The target is the Cytoskeleton protein RodZ-like C-terminal domain-containing protein from Roseomonas sp. TAS13.

Target sequence, possibly a single domain: MIKRQDGQGRIVLRAAPGPGEGSWVQIRAKGASRPLLSRLLRPGETYTVPAGEGMTLTTGKADALEIIVDGQTSPFLAGRTNVVRDIPLDPDRLRNPAPAGG

Starting minibinder sequence: SLRVDVFRALKGEQEATPVLKIKGVKSKEQIYSALRKRLGSDAIKIIEELKKIPESELAGQMLEVKVNDNIFYFNLTAAQ

Folding the sequences together gives this model.
Amino acid sequence: MIKRQDGQGRIVLRAAPGPGEGSWVQIRAKGASRPLLSRLLRPGETYTVPAGEGMTLTTGKADALEIIVDGQTSPFLAGRTNVVRDIPLDPDRLRNPAPAGG
Amino acid sequence: SLRVDVFRALKGEQEATPVLKIKGVKSKEQIYSALRKRLGSDAIKIIEELKKIPESELAGQMLEVKVNDNIFYFNLTAAQ
Repeated sequence: MIKRQDGQGRIVLRAAPGPGEGSWVQIRAKGASRPLLSRLLRPGETYTVPAGEGMTLTTGKADALEIIVDGQTSPFLAGRTNVVRDIPLDPDRLRNPAPAGG
Repeated sequence: SLRVDVFRALKGEQEATPVLKIKGVKSKEQIYSALRKRLGSDAIKIIEELKKIPESELAGQMLEVKVNDNIFYFNLTAAQ
């Protein structure tokens, strides 16, 4: 039986265009000691998060990164500027972050 | 040359705050010197971890170094 691949291609990371260095990103799978991805996204560059569960993202510069879920910018990073750690790469949590408890 | 921005988070914090910015880095020793000046003895463990990474692999990375209850992040950019 072919299972529906929830989250496949639904999350896109985009470094903000314009001047600056872009945003550093690290993606870790649950339980992994090494990241699956660790690189600088240069301004305007995108990365499509692969399908999977239990992944987290850490960005080195939150105000230079856009998390796009199903074609719409997630509000998760709004108002954050620098390093933000352990962001859940879950479309539902990114689309509707909890307003008081994160 | 490199530009190095350093941030710190305490265990349990989701956001890290700026600690140090170093521009025009041409050697890892310049990073070590700046860390010693800013962080004193806390720099010892950070420098030990940085020594494990070849200089040719630094540009474009974000490094994470844990020292006791602190987590340090290094944003490294190749700059001219």

Every structure and outcome here is computed, and none comes from a measurement.

The first mutant carries the binder edit Glu64Gln and ranks far lower than the starting design, which remains the parent sequence, the best design so far. Glu64, in the binder's third strand, forms a salt bridge with target Arg28, whereas neutral glutamine only brushes target Gln26 and Arg28. A backbone hydrogen bond between binder Gly60 and target Leu40 also disappears. The charge pair probably matters in this arrangement of the interface.

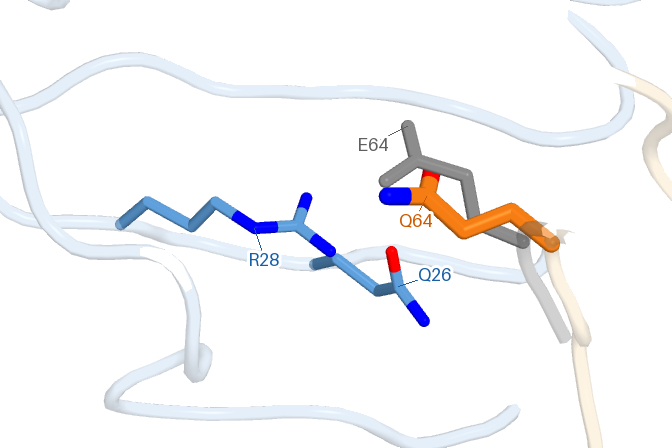
Glu64Gln beside target Gln26 and Arg28, with the old side chain in gray, the new one in orange and target residues in blue. Here and below, any dashes link polar atoms that lie close in one sampled model; the text follows the consensus of the predictions, so the two can differ.

Ala16Val, Met62Ser, Glu64Ile and Leu76Asn together are strongly disfavored by the calculation. In the parent sequence, Met62 rests against target Trp24, Gln26, Thr58 and Thr59, while Ala16 and Leu76 make backbone hydrogen bonds to target Val83 and Trp24, respectively. The mutant cannot be placed reliably on the target. Serine is probably too short to replace methionine's packing, but no single edit can be blamed.

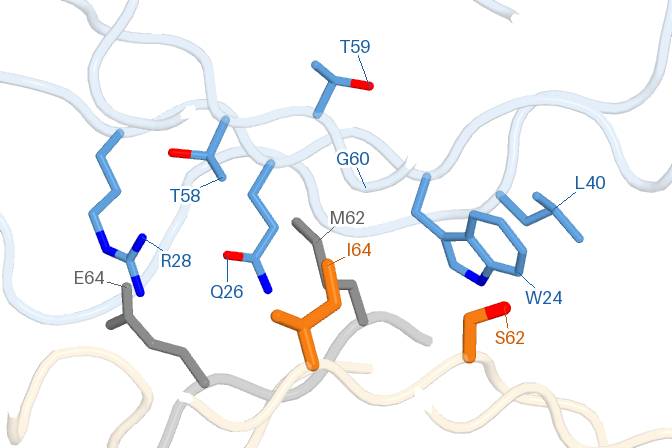
Met62Ser and Glu64Ile overlaid on the parent pose, near target Trp24, Gln26, Arg28, Thr58 and Thr59.

A mutant with Ala16Phe, Gly60Ala, Gln61Glu and Met62Leu is less likely to bind, by the model. Phe16 keeps its backbone bond to target Val83 and also reaches target Arg85, and Glu61 lies against target Trp24. However, Ala60 loses the backbone bond to target Leu40, Leu62 misses target Thr58 and Thr59, and binder Gln14 releases target Arg80. These losses may outweigh the gains, which include a salt bridge from binder Glu64 to target Arg85.

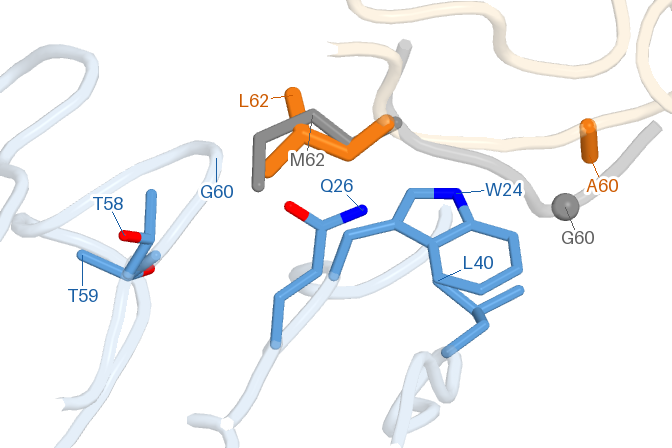
Binder edits Met62Leu and Gly60Ala among target Trp24, Gln26, Leu40, Thr58 and Thr59.

With Gln14Leu, Arg38Lys, Gly60Asp and Asn75Ser, the binder ranks far lower. Leu14 preserves the loop's backbone pairing with target Arg85 but cannot make glutamine's hydrogen bond to target Arg80. Asp60 loses the bond to target Leu40, and Ser75 hydrogen-bonds to target Trp24 in place of the backbone of target Gly60. Binder position 38, in a helix, stays off the interface, so the other edits are likelier causes.

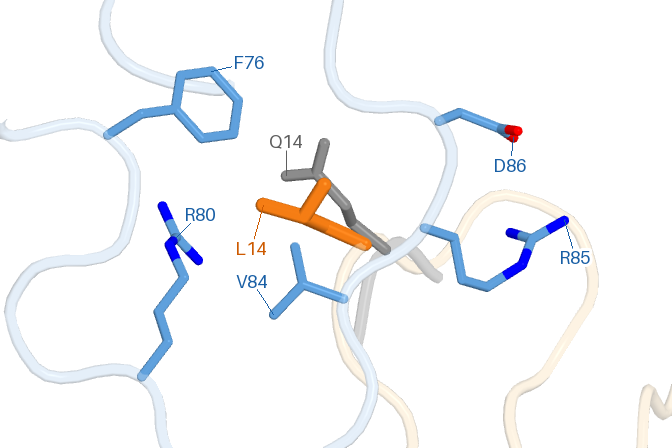
Gln14Leu with target Phe76, Arg80, Val84, Arg85 and Asp86.

Pairing Phe7Met with Glu15Arg makes the design much less likely to bind, by the model. Phe7, in the first strand, normally covers target Asn82 and Val83, and Glu15 forms a salt bridge with target Arg80. No dependable complex emerges for the mutant. Setting one arginine against another could be repulsive, and removing the aromatic ring may add to the cost.

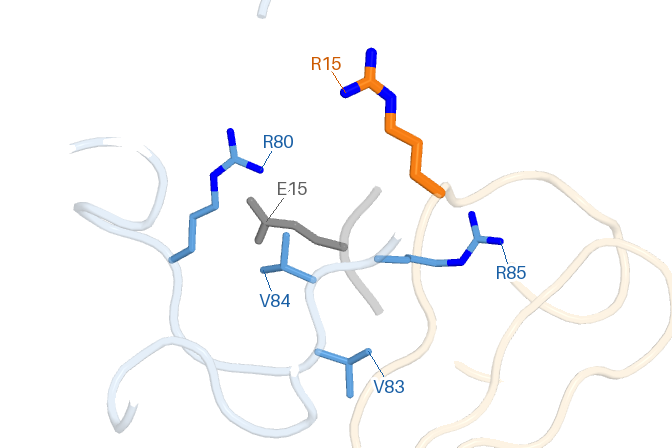
Glu15Arg superimposed on the parent pose, beside target Arg80, Val83, Val84 and Arg85.

The calculation strongly disfavors the combination of Ala16Phe, Gln61Phe, Glu64Asn and Asn75Val. Its binding geometry is uncertain, so only the old contacts offer guidance. Asn64 lacks the charge that pairs with target Arg28, and Val75 has no side-chain donor for the backbone of target Gly60. The two new rings also need room near target Val83 and Trp24.

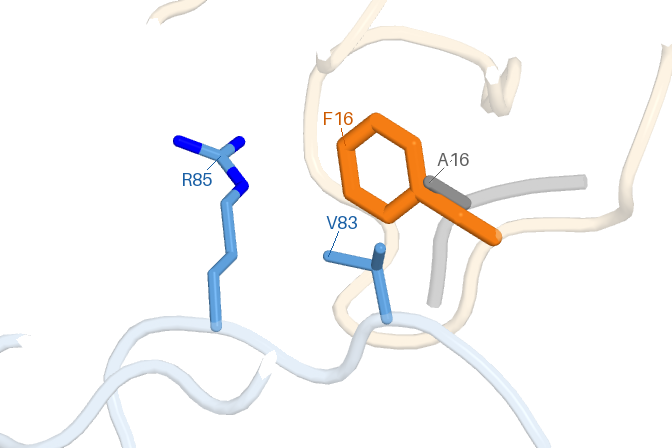
Ala16Phe next to target Val83 and Arg85.

Pro18Leu alone ranks far lower than the parent sequence. Pro18, in the second strand, only grazes target Asn82, and the mutant has no well-defined placement. The contacts do not explain so large a drop. Proline's rigid ring may help to shape the preceding binder loop.

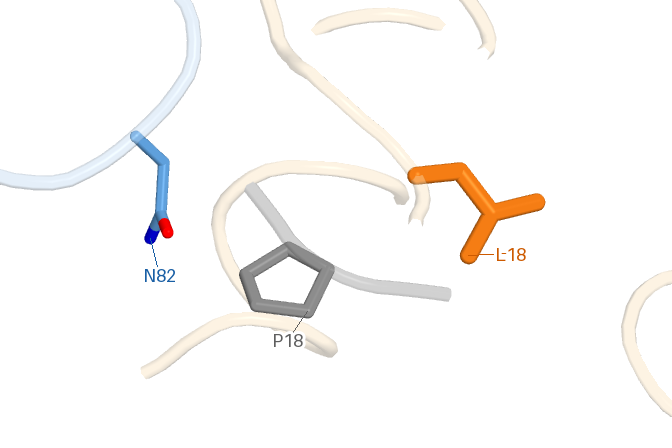
Pro18Leu laid over the parent pose, near target Asn82.

The double mutant Glu64Gln and Asn75Gly is far less likely to bind, by the model, which finds no convincing way to dock it. Glycine removes the side chain that sits against target Trp24 and Gly60, and may loosen the fourth strand. Because Glu64Gln is already very costly alone, glycine's share is unknown.

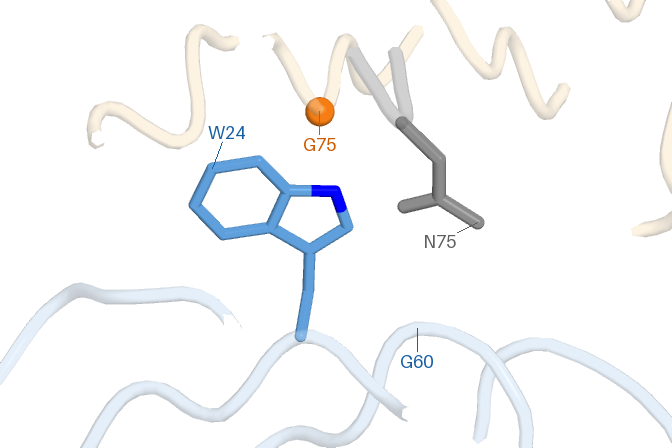
Asn75Gly with target Trp24 and Gly60.

Ile71Glu, Tyr73Ile, Leu76Met and Thr77Val, all in the fourth strand, together rank far lower. In the parent sequence, Tyr73 leans on target Val83 and Arg85 and hydrogen-bonds to the latter, Ile71 skims the same arginine, and Thr77 meets target Glu21. The mutant's contacts are unresolved. Losing tyrosine's ring and hydroxyl is one plausible cause among several.

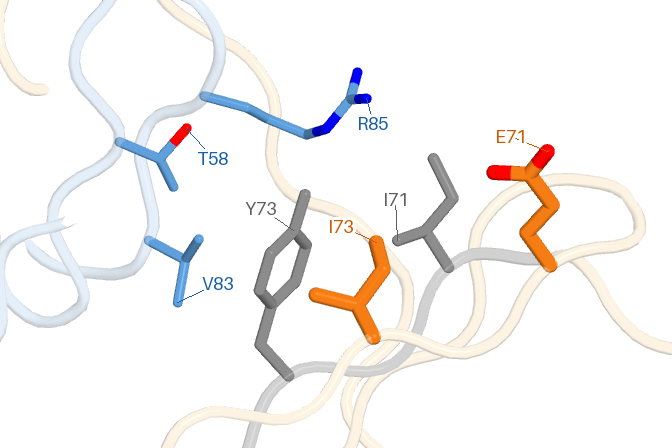
Tyr73Ile and Ile71Glu mapped onto the parent pose, with target Thr58, Val83 and Arg85.

A mutant combining Arg3His, Gln14Asn, Glu64Met and Ile71Lys is heavily disfavored by the calculation and yields no trustworthy complex. The edits replace the salt-bridge partners of target Glu21 and Arg28, shorten the side chain that reaches target Arg80, and put a positive charge near target Arg85. Any of these could contribute.

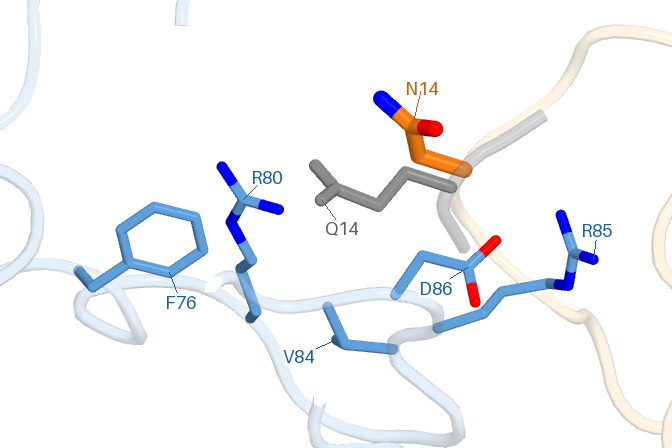
Gln14Asn overlaid on the parent pose, among target Phe76, Arg80, Val84, Arg85 and Asp86.

Asn75Phe leaves the binder much less likely to bind, by the model. The ring still contacts target Trp24 and Gly60 and adds target Val83, but asparagine's hydrogen bond is gone. Binder Gly60, Met62 and Thr77 also lose contacts with target Leu40, Thr59 and Glu21, respectively. A bulky ring here may push neighboring parts of the interface apart.

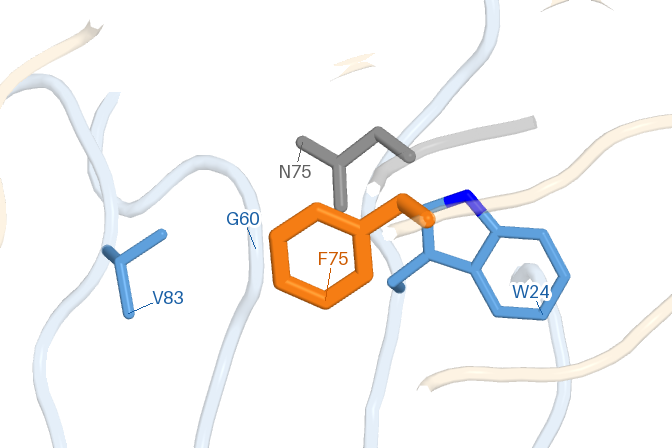
Asn75Phe against target Trp24, Gly60 and Val83.

Ile71Thr ranks higher, and this mutant becomes the parent sequence. Where isoleucine hardly reaches target Arg85, threonine hydrogen-bonds to it, suggesting that a polar group suits this spot. The backbone of binder Leu10 also bonds to that arginine, and binder Gln14 gains contacts with target Phe76 and the backbone of target Asp86. The gain comes despite lost hydrogen bonds from binder Tyr73 to target Arg85 and from binder Gly60 to target Leu40, so neither appears essential.

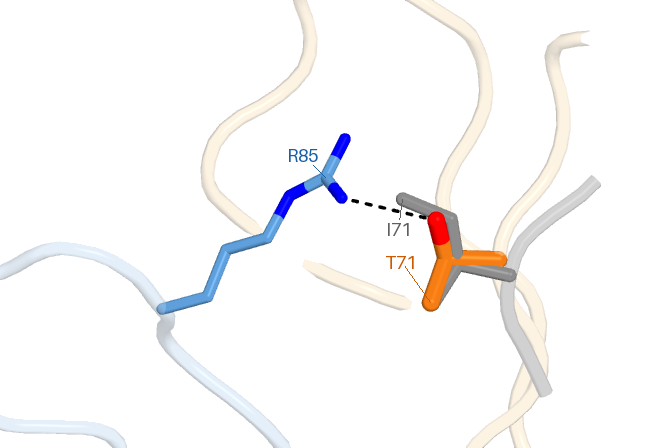
Ile71Thr beside target Arg85.

Ala16Met with Thr77Val is strongly disfavored by the calculation, relative to the new parent sequence. Ala16 sits close against target Val83, backbone bonded to backbone, and Thr77 touches target Glu21 and Trp24. The mutant's position on the target is unclear. Methionine may crowd the backbone pairing, or valine may be a poorer neighbor for the target's glutamate.

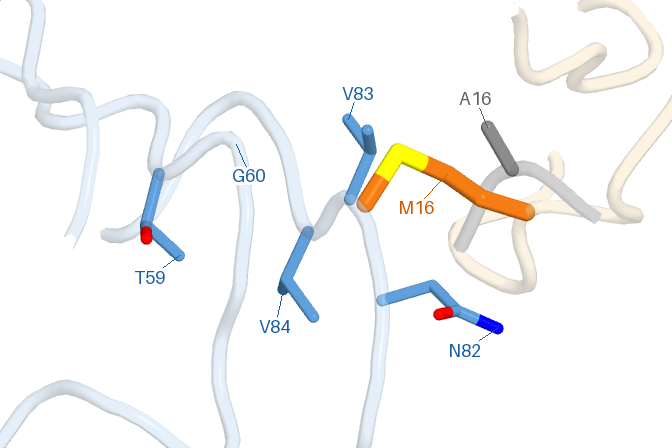
Ala16Met superimposed on the parent pose, near target Thr59, Gly60, Asn82, Val83 and Val84.

The mutant bearing Arg3Lys, Gln14Leu, Gln61Ala and Asn75Ser ranks far lower and cannot be docked with confidence. In the parent sequence, Gln14 hydrogen-bonds to target Arg80 and to the backbone of target Arg85 and Asp86, which a leucine side chain cannot do. Gln14Leu and Asn75Ser also occur together in an earlier low-ranking mutant, casting suspicion on the pair without separating them.

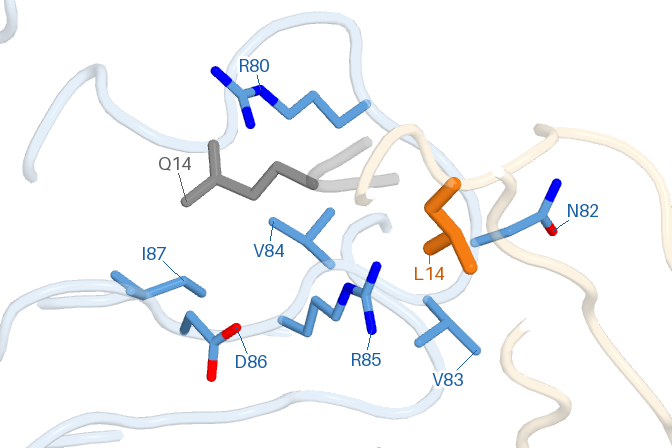
Gln14Leu laid over the parent pose, with target Arg80, Val84, Arg85 and Asp86.

Arg3Lys with Lys23Pro is more likely to bind, by the model, and both edits join Ile71Thr in the parent sequence. Lys3 keeps the salt bridge that arginine makes with target Glu21. Binder position 23, in the second strand, has no lasting target contact before or after. The contacts do not account for the gain, and neither edit can be credited alone.

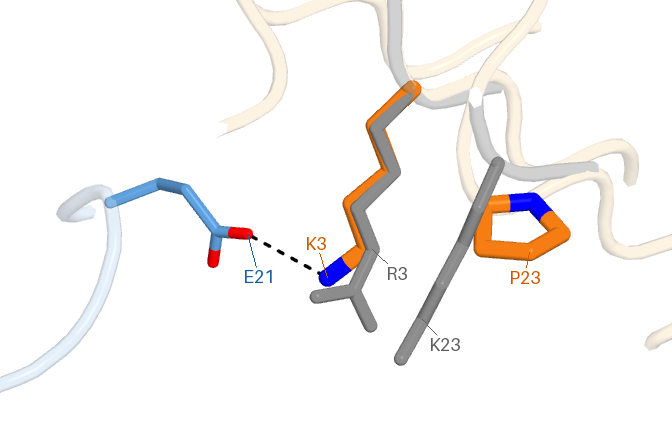
Arg3Lys and Lys23Pro, shown with target Glu21.

Ala9Lys, Glu13Leu, Asn75Gly and Thr77Val together rank far lower. In the parent sequence, Ala9 and the backbone of Glu13 contact target Arg85, while Asn75 and Thr77 both touch target Trp24. No reliable structure of the mutant complex is available. Lys9 might repel the arginine, and Gly75 offers no side chain for packing.

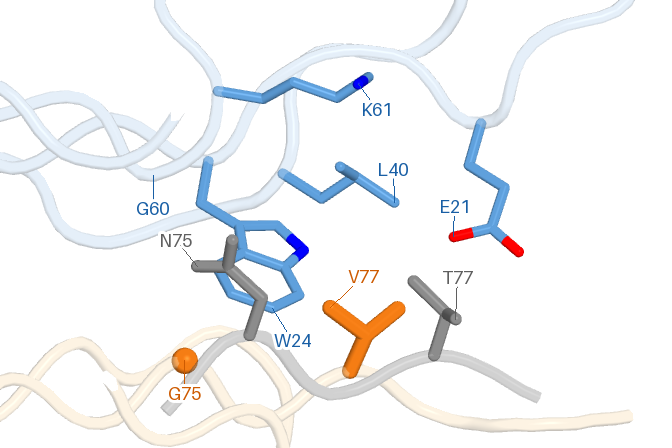
Thr77Val and Asn75Gly near target Glu21, Trp24 and Gly60.

The single edit Phe7Leu is disfavored by the calculation. Leucine touches the same target residues, Asn82 and Val83, and binder Glu15 even gains contact with target Val84, so no lost partner explains the result. The broad, flat ring may simply fit this surface better than a branched side chain.

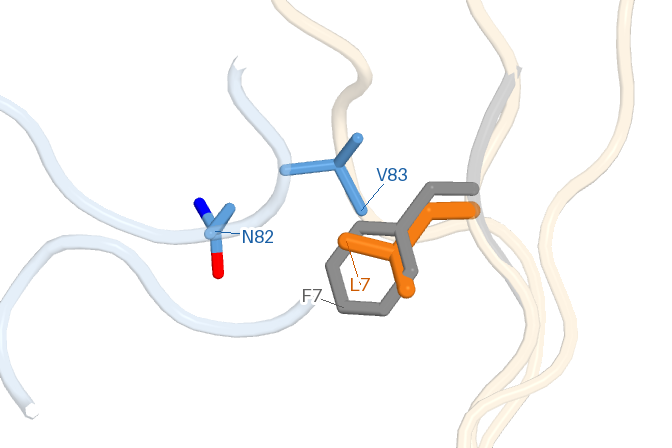
Phe7Leu against target Asn82 and Val83.

With Phe7Ala and Glu15Tyr, the design is far less likely to bind, by the model, and its bound arrangement is undetermined. Alanine offers little to cover target Asn82 and Val83, and tyrosine has no charge to pair with target Arg80. The result is consistent with a preference for Phe7, although Glu15 is never edited on its own.

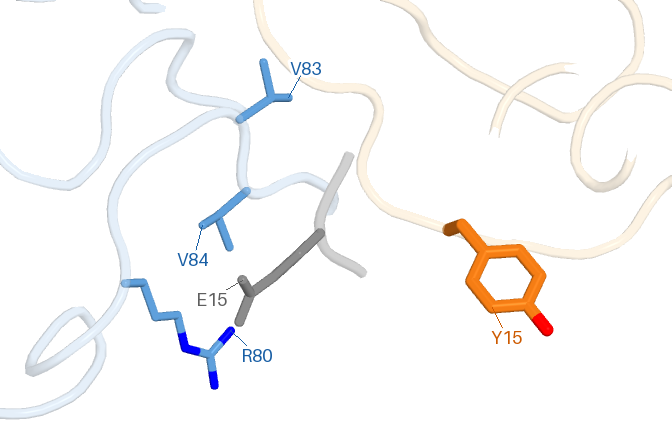
Glu15Tyr mapped onto the parent pose, beside target Arg80, Val83 and Val84.

The combination of Glu64Pro, Phe72Glu, Asn75Ile and Ala79Pro is favored by the calculation, and all four edits are kept. Pro64 gives up the salt bridge with target Arg28 and rests on target Gln26. Glu72 forms a salt bridge with target Arg85, whereas Phe72 has no steady partner. Ile75 leaves the interface, and Pro79 lightly touches target Arg42.

The fourth strand appears to slip by one residue. Binder Thr71 releases target Arg85, binder Phe74 replaces Tyr73 against target Val83 and Arg85, and binder Leu76 takes Asn75's place on target Trp24 and Gly60. Because side chains alternate along a strand, such a shift presents a different set to the target. This may be why binder positions 64 and 75 now tolerate change, though no one edit is shown to be responsible.

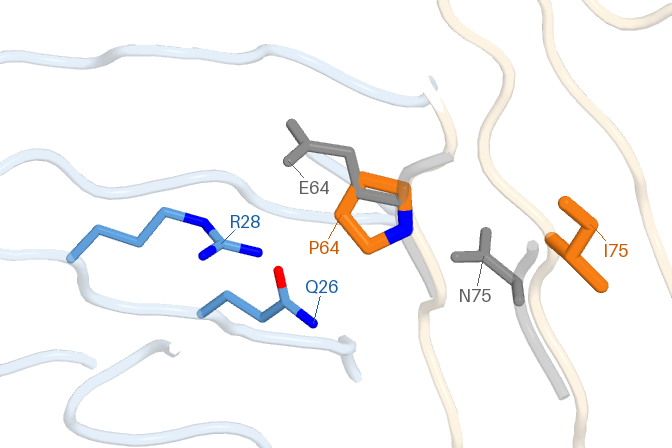
Asn75Ile and Glu64Pro with target Gln26 and Arg28, the previous binder overlaid on the new pose.

This mutant is the best design overall. It carries Arg3Lys, Lys23Pro, Glu64Pro, Ile71Thr, Phe72Glu, Asn75Ile and Ala79Pro, ranks far higher than the start, and has a confidently predicted interface.

Final sequence: SLKVDVFRALKGEQEATPVLKIPGVKSKEQIYSALRKRLGSDAIKIIEELKKIPESELAGQMLPVKVNDNTEYFILTAPQ

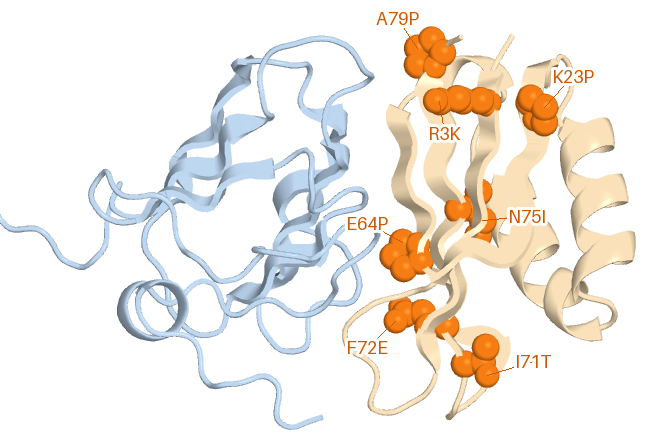
The whole final complex, with the target in pale blue, the binder in pale orange and side chains that differ from the start as orange spheres.

Against this target, the predictions favor a binder loop that pairs its backbone with target Val83 and Arg85. That loop does best with a hydrogen-bonding glutamine at binder position 14, an acidic residue at 15 facing target Arg80, and a small residue at 16, although these preferences rest on combined edits. Nearby, binder position 7 prefers phenylalanine to leucine over target Asn82 and Val83. Elsewhere, the higher-ranking designs keep a positive charge at binder position 3 for target Glu21, and a long, flexible methionine at 62 across target Trp24, Gln26, Thr58 and Thr59.

In the fourth strand, the predictions favor a polar or acidic partner for target Arg85 (binder Thr71, later Glu72), an aromatic ring on target Val83 and Arg85 (binder Tyr73, later Phe74), and a medium-sized side chain against target Trp24 and Gly60 (binder Asn75, later Leu76). They disfavor phenylalanine in place of Asn75, leucine in place of Pro18, and combinations that bring positive charges toward target Arg80 or Arg85. Binder Glu64 and Asn75 are best retained in the original arrangement, since their replacement is favored only in the mutant whose fourth strand supplies other contacts.